User: The target is a 4Fe-4S ferredoxin-type domain-containing protein from Chloroflexota: MDSELIQQIRNQARDLLESGTVKGVIGYERASDGLTARPFFAYEPAAVERLIFDETCSHNLARYLVDKKNEKMAVVVKPCDSRAINLLLNEEQIKRDMVFVIGVTCPGVVETSWNHKDEELQARCKTCQLVEPPVYDFLAKGEAVERPQGEPYLDVQEMESKPITERKAFWSEQFDRCIRCYACRQVCPGCYCPECFVEQLNPLWVGIRIAPKENELWQIMRAFHLAGRCIGCDECERVCPVDIPLSLLNRKLEKEVKELFDFQAGLNPEEQPPLATFKKEEKLGFEE

The starting minibinder is: QFDEDKEILDKLEEFDDYIKKILHEYFIQYTIDIAKKKGYNEEEFKHLLKKNAKFFKYVYNQL

Backbone model:
Amino acid sequence: MDSELIQQIRNQARDLLESGTVKGVIGYERASDGLTARPFFAYEPAAVERLIFDETCSHNLARYLVDKKNEKMAVVVKPCDSRAINLLLNEEQIKRDMVFVIGVTCPGVVETSWNHKDEELQARCKTCQLVEPPVYDFLAKGEAVERPQGEPYLDVQEMESKPITERKAFWSEQFDRCIRCYACRQVCPGCYCPECFVEQLNPLWVGIRIAPKENELWQIMRAFHLAGRCIGCDECERVCPVDIPLSLLNRKLEKEVKELFDFQAGLNPEEQPPLATFKKEEKLGFEE
Amino acid sequence: QFDEDKEILDKLEEFDDYIKKILHEYFIQYTIDIAKKKGYNEEEFKHLLKKNAKFFKYVYNQL
Repeated sequence: MDSELIQQIRNQARDLLESGTVKGVIGYERASDGLTARPFFAYEPAAVERLIFDETCSHNLARYLVDKKNEKMAVVVKPCDSRAINLLLNEEQIKRDMVFVIGVTCPGVVETSWNHKDEELQARCKTCQLVEPPVYDFLAKGEAVERPQGEPYLDVQEMESKPITERKAFWSEQFDRCIRCYACRQVCPGCYCPECFVEQLNPLWVGIRIAPKENELWQIMRAFHLAGRCIGCDECERVCPVDIPLSLLNRKLEKEVKELFDFQAGLNPEEQPPLATFKKEEKLGFEE
Repeated sequence: QFDEDKEILDKLEEFDDYIKKILHEYFIQYTIDIAKKKGYNEEEFKHLLKKNAKFFKYVYNQL
């Protein structure tokens, strides 16, 4: 099964490189630990033999397309990652004819431990309802995968059941641990601005000092800037060195966007994020 | 006990007001940037501004 899926990816990648249809292929290779997967750029046909796909392929490779927008590239995407391609297309950061999308049918990805045993599905995969990428040019097919039956937003609903003072105290404690490393920004496919607001000095939106109020401002503004643009990949939480539950924050905003605008980022290539467009008949009945 | 609780709430409100103010100012600029990119006219911009300001205030108040 994995060998058949991998061979489909390799065969498609090889054909694209040999024909000159793409400059390179963005996929996964075995990481230096010999156990997990990491991003890999194949620029010649011989390199495609390094391409793999398995349950350790956690990274959202669409993140790299902005850095390669001037070259025609192929990219290997899980269904959830392909939502980021639609996001980038809708926000005019890449052009459809400059990317060849090698979609995969995804059985889910696991959390990895340092010993790589007793691996569980990542939280996002326990509630994932995507079987097929919403955008692709080629679909590499593995074994059939039953749709997850987990309820989304249970973690958000748990928080919402608490008094407001308890929620504010929780977030204040979480953000106080932030060390302003910006790893969460760097891995996010929606964080492509040439000059991020957090680095602007005029106006100075977020103070440079690592301090509780500035840390909270940074994390809140980052999440709100991504409202209606988050595809739920949770890369930002996985790279956080102090384990701030960024996925919980993102999911709260995703839930509100879904409830208020009937919208989820990257599922429909023709729909614009609701905070970047409008409908004259739309109602704003959520005001306080 | 009551005074201690009030002091804690007062500090939370002050911090919260700071965040709300900057969040509001930033998202006005965010909306301006979107409107410029999309080429929205004045009526379209005002609609988007009202929508975004209401959304962010609403969600922030229930985090």

Where do they meet?

Expert: The binder's second and third helices lie against a largely hydrophobic target surface, including F197, W205, L217, M221, F224 and L260, and against the target loop from Q272 to E287. Residues numbered up to 63 here are the binder's, and all higher numbers are the target's. Every structure and binding effect is computed, with nothing measured at the bench. Each candidate is built on the baseline, the best design so far, and compared with it.

User: Take I19E/Y30K in helix 2, where I19 touches E216 and L217, and Y30 rests against H225. Is it predicted to bind less well than the starting design?

Expert: No, better binding is predicted, and this becomes the baseline. E19 meets K213, K30 only grazes F224 and H225, and Y26 gains contact with H225. Glutamate may suit the positive K213, but neither mutation can be credited alone.

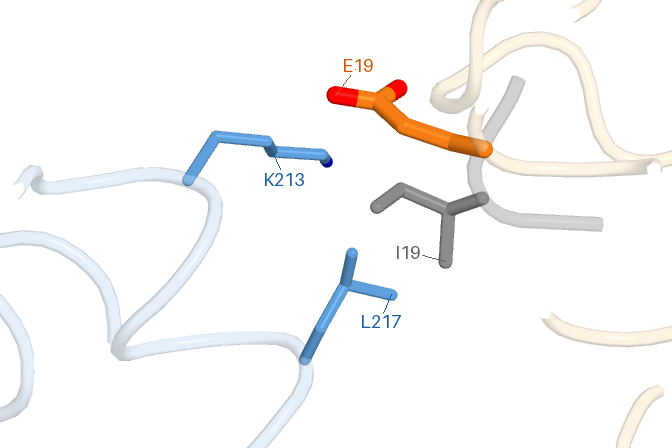
I19E near target K213 and L217, with the old binder overlaid on the new pose, the old side chain gray, the new orange and target residues blue. These views use one predicted model apiece and draw its polar contacts as dashes; the text counts only contacts that most of the models share.

User: K51 in helix 3 touches F261, L275 and L284, forms a salt bridge with E282 and hydrogen-bonds to the backbone of P274 and T277. Is K51F expected to keep, gain or lose binding?

Expert: It is expected to lose binding. The ring retains the hydrophobic neighbors and reaches F286 and E287, but cannot make those polar bonds. The loop probably needs lysine's charged tip.

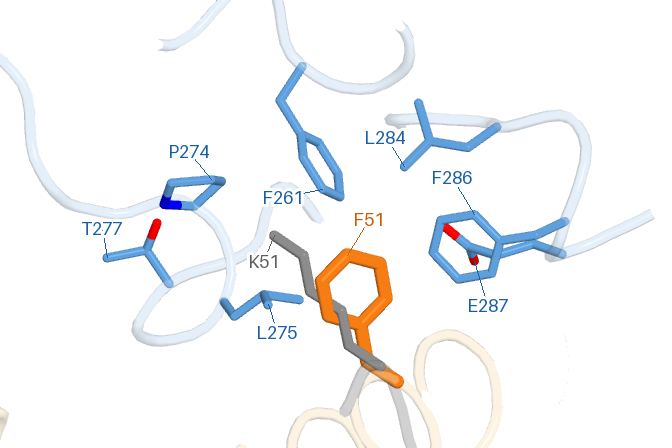
K51F with target F261, P274, L275, T277, L284, F286 and E287.

User: N61 in helix 3 skims I164, and the terminal L63 touches L249. Would you expect N61V/L63V to help engagement?

Expert: No, it is predicted to hinder it. V61 brushes R167, while V63 keeps L249, adds W171 and bonds through its backbone to R167. Elsewhere the K57 salt bridge to E287 disappears, but these mixed changes give no clear explanation.

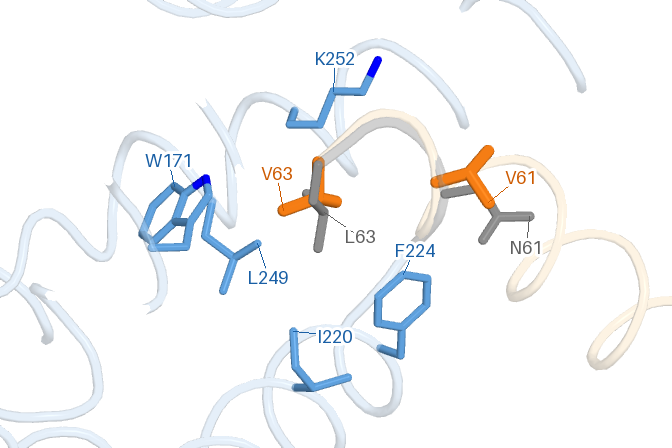
N61V/L63V with target W171, I220, F224, L249 and K252.

User: In helix 3, H47 touches F278 and L284 and hydrogen-bonds to E282, while F56 meets I220 and F224. Claim: H47I/F56Y is predicted to bind better than the baseline. Agree or disagree?

Expert: Disagree; its modelled binding is worse. I47 retains only F278, and Y56 trades I220 for L275. Losing the bond to E282 may matter, though the two mutations are not separated.

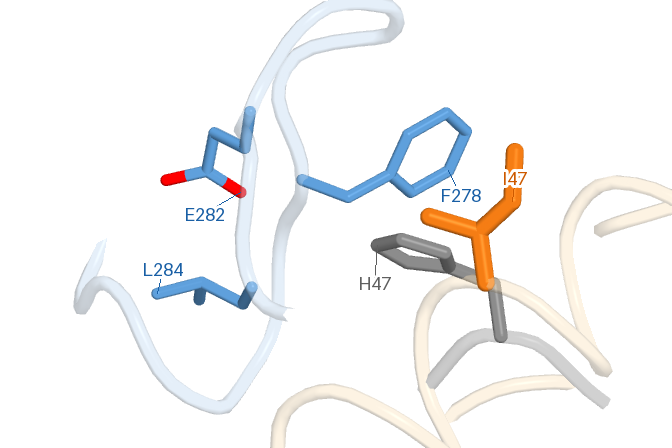
H47I beside target F278, E282 and L284.

User: E25 in helix 2 lies against W205, and Y58 in helix 3 against L260, F286 and E287. Evaluate E25S/Y58R.

Expert: It is predicted to underperform the baseline. S25 touches W205 and M221. R58 keeps L260 and forms a salt bridge with E256, but leaves F286 and E287, while Y26 loses W205 and M221. The new charge pair may not repay the lost hydrophobic contact.

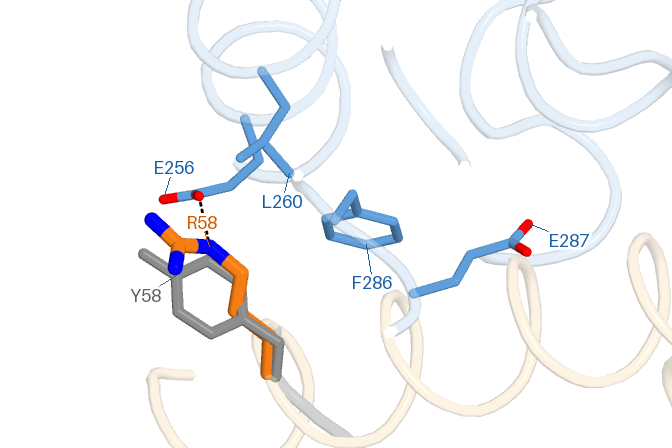
Y58R among target E256, L260, F286 and E287.

User: How does E25H/E44S look for binding? E25 touches W205, and E44 in helix 3 touches F278.

Expert: Poor; computed binding deteriorates. Both replacements keep those partners, but Y26 loses W205 and H47 lets go of E282. The cost may be indirect, and could come from either mutation.

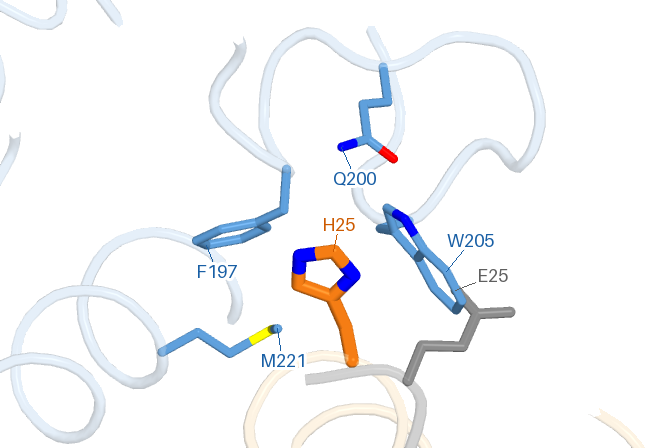
E25H near target F197, Q200, W205 and M221, with the old binder overlaid on the new pose.

User: L48 in helix 3 sits against A276 and T277. Is L48F expected to bind less well than the baseline?

Expert: Yes, its predicted binding is much weaker. F48 touches the whole stretch from L275 to F278, yet the hydrogen bonds from Y40 to the A276 backbone and from H47 to E282 vanish. The larger ring probably disturbs how the loop seats.

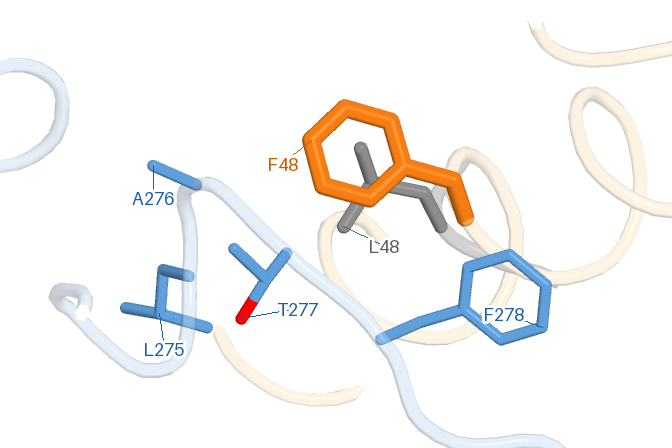
L48F against target L275, A276, T277 and F278.

User: L48W replaces that same leucine beside A276 and T277. Is this candidate expected to keep, gain or lose binding?

Expert: A large loss is predicted. W48 hydrogen-bonds to the L275 backbone and touches T277, but both it and I34 lose A276. This again suggests too little room for an aromatic ring.

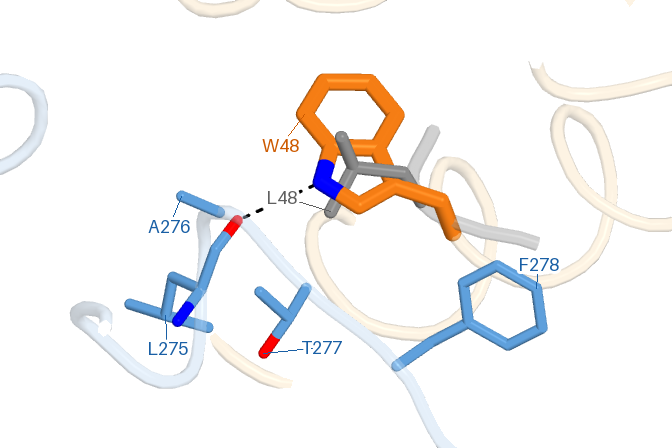
L48W against target L275, A276, T277 and F278.

User: N52 in helix 3 touches L275 and hydrogen-bonds to its backbone. Would you expect N52W to help?

Expert: No, it is expected to hinder engagement. W52 preserves both interactions and adds F224, but K50 loses L284 and K57 loses its salt bridge to E287. The bulk may shift the helix against the loop.

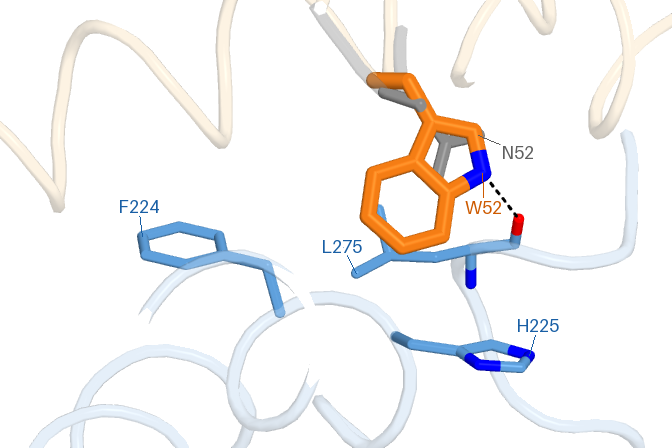
N52W with target F224, H225 and L275.

User: Y26 in helix 2 contacts F197, W205, M221 and H225, with a hydrogen bond to H225. Claim: Y26M beats the baseline. Agree or disagree?

Expert: Disagree; predicted binding is about equal, so the baseline stays. M26 keeps only F197 and M221, while binder F27 and F56 pick up M221. Redistributed hydrophobic contact may make up for the missing ring.

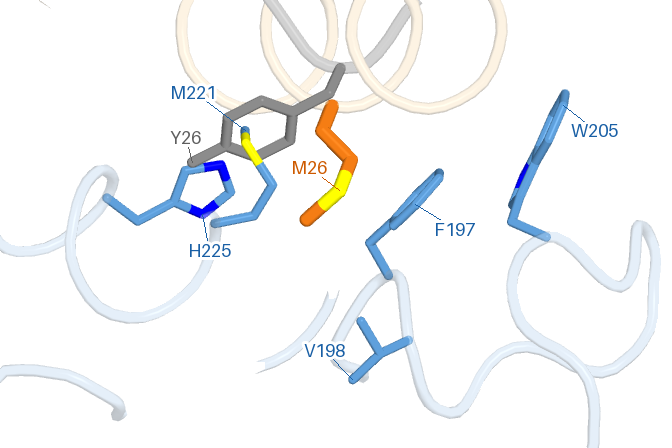
Y26M among target F197, V198, W205, M221 and H225.

User: In helix 2, E19 touches K213, and L23 rests on L217 and M221. Evaluate E19W/L23V.

Expert: It is expected to fall short of the baseline. W19 leaves K213 for E216, L217 and I220, and V23 hardly reaches leucine's partners. Removing the charge, shortening the hydrophobic side chain, or both could be responsible.

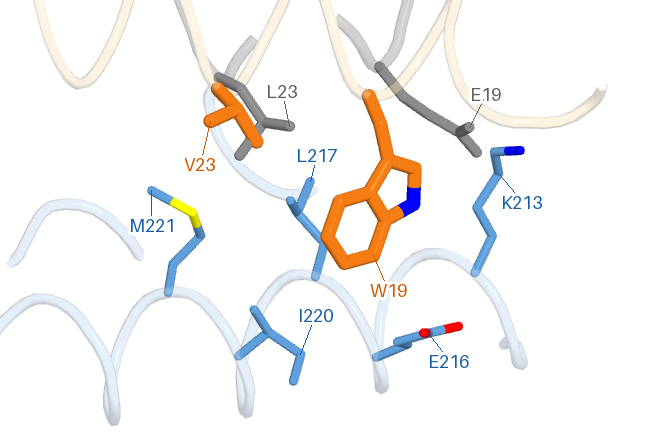
E19W/L23V with target K213, E216, L217, I220 and M221.

User: How does E44D look, shortening the glutamate that touches F278?

Expert: Unfavorable; modelled binding weakens. D44 still meets F278, but H47 loses some contact with E282, and K50 leaves L284. As with the candidate containing E44S, a shorter side chain may support the neighboring loop contacts less well.

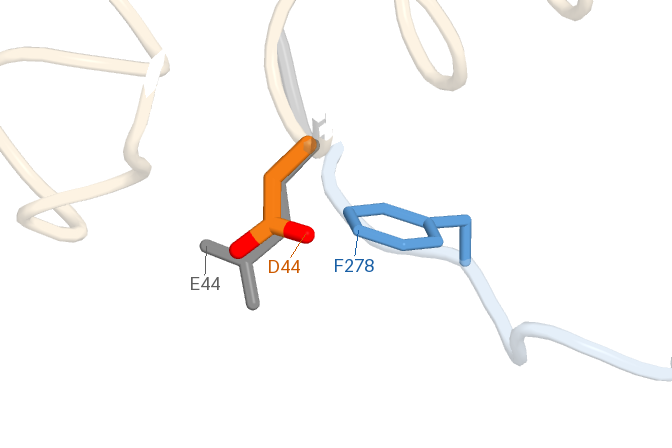
E44D beside target F278.

User: Y26V/L48K changes the tyrosine contacting F197, W205, M221 and H225, and the leucine contacting A276 and T277. Would it be expected to bind less well than the baseline?

Expert: Yes, it is predicted to bind far less well. V26 touches only F224 and H225. K48 meets A276 and bonds to its backbone, while I34 loses A276. Valine may be too short to reach F197 and M221, and lysine may fit the loop poorly, but their shares are unknown.

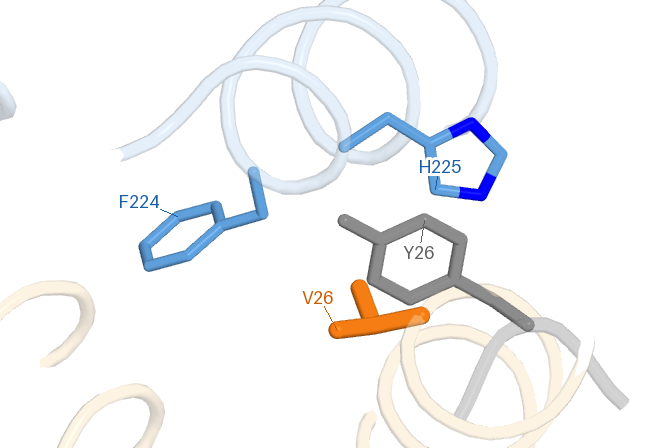
Y26V near target F224 and H225, with the old binder overlaid on the new pose.

User: F55 in helix 3 is surrounded by F224, A227, L253, V257, L260, F261, L275 and F286. Is F55R expected to keep, gain or lose binding?

Expert: It is predicted to lose a great deal. No reliable bound arrangement emerges, so arginine's contacts are unknown. Burying a charge in such a hydrophobic pocket is probably very costly.

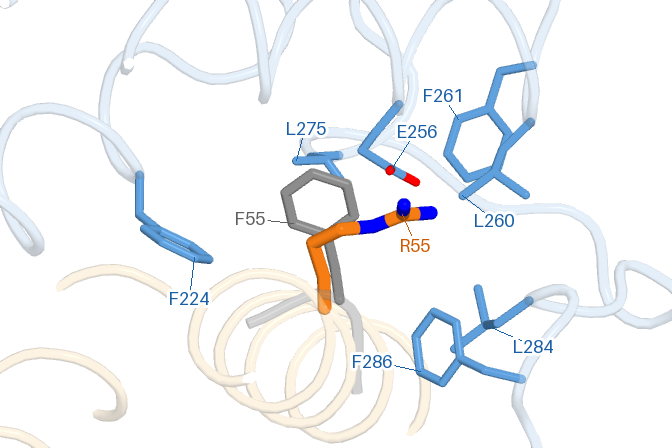
F55R with target F224, E256, L260, F261, L275, L284 and F286.

User: I22 in helix 2 touches W205 and M221, while A53 in helix 3 has no consistent partner. Would you expect I22L/A53K to help?

Expert: No, predicted engagement is about the same, and the baseline stands. L22 keeps W205 and exchanges M221 for L217, plausibly an even hydrophobic trade. K53 finds no lasting contact either.

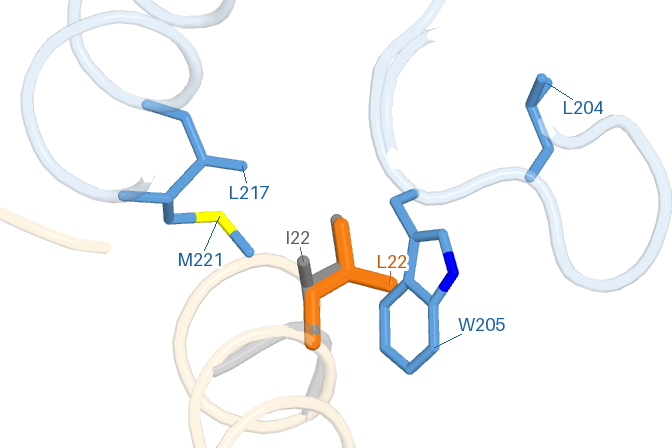
I22L among target L204, W205, L217 and M221.

User: Y26F removes the hydroxyl from the tyrosine that touches F197, W205 and M221 and hydrogen-bonds to H225. Claim: it is predicted to bind better than the baseline. Agree or disagree?

Expert: Agree, it is predicted to bind better and becomes the baseline. F26 keeps F197, M221 and H225, giving up W205 and the hydrogen bond. K30 now bonds to the F224 backbone, and E19 reaches L217. Since methionine roughly matches tyrosine, hydrophobic reach seems to matter more here than the hydroxyl.

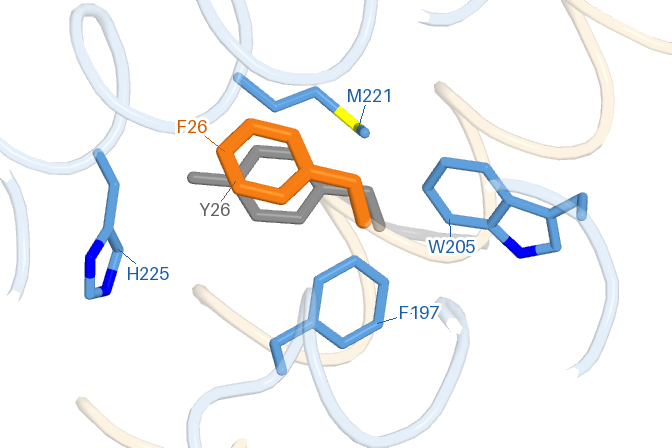
Y26F among target F197, W205, M221 and H225.

User: K50 in helix 3 just brushes L284. Evaluate K50R against this baseline.

Expert: It is predicted to match it and is not carried forward. R50 has no stable target partner, so exchanging positive residues at this edge probably matters little.

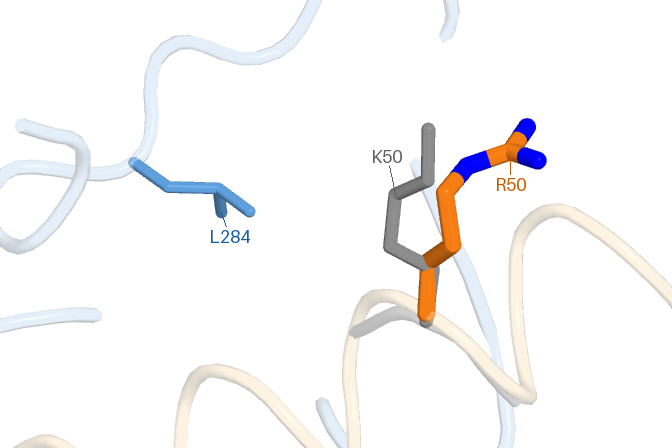
K50R near target L284.

User: Which design comes out best?

Expert: I19E/Y26F/Y30K, with a confidently modelled interface and better predicted binding than the start: QFDEDKEILDKLEEFDDYEKKILHEFFIQKTIDIAKKKGYNEEEFKHLLKKNAKFFKYVYNQL

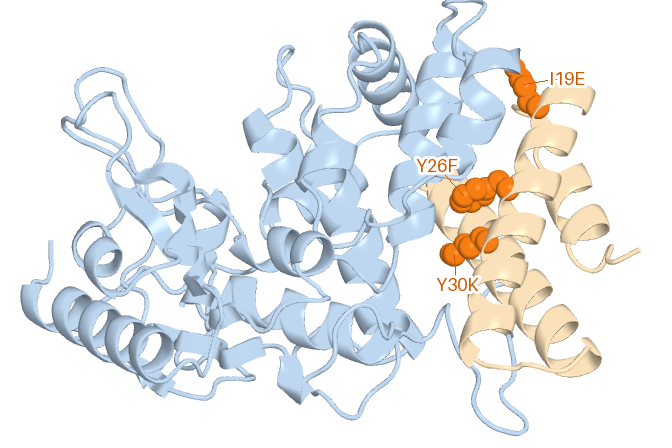
The final complex, with the target pale blue, the binder pale orange and side chains that differ from the start as orange spheres.

User: What does this target want from a binder?

Expert: In helix 3, the predictions favor phenylalanine at 55 for the hydrophobic pocket, leucine at 48 against A276, and lysine at 51 to bond with E282 and the loop backbone. They also favor keeping E44 and N52 along that loop. H47 and Y58 look useful, though that evidence comes from paired mutations.

In helix 2, they favor a hydrophobic side chain at 26 that reaches F197 and M221, preferably phenylalanine, along with the E19 and K30 pair. Positions 22, 50 and 53 appear to tolerate the replacements tried.

They disfavor arginine at 55, aromatic bulk at 48, 51 or 52, and shortening at 44. Above all, they favor preserving the pocket and the loop's hydrogen bonds over adding contacts with a bigger side chain.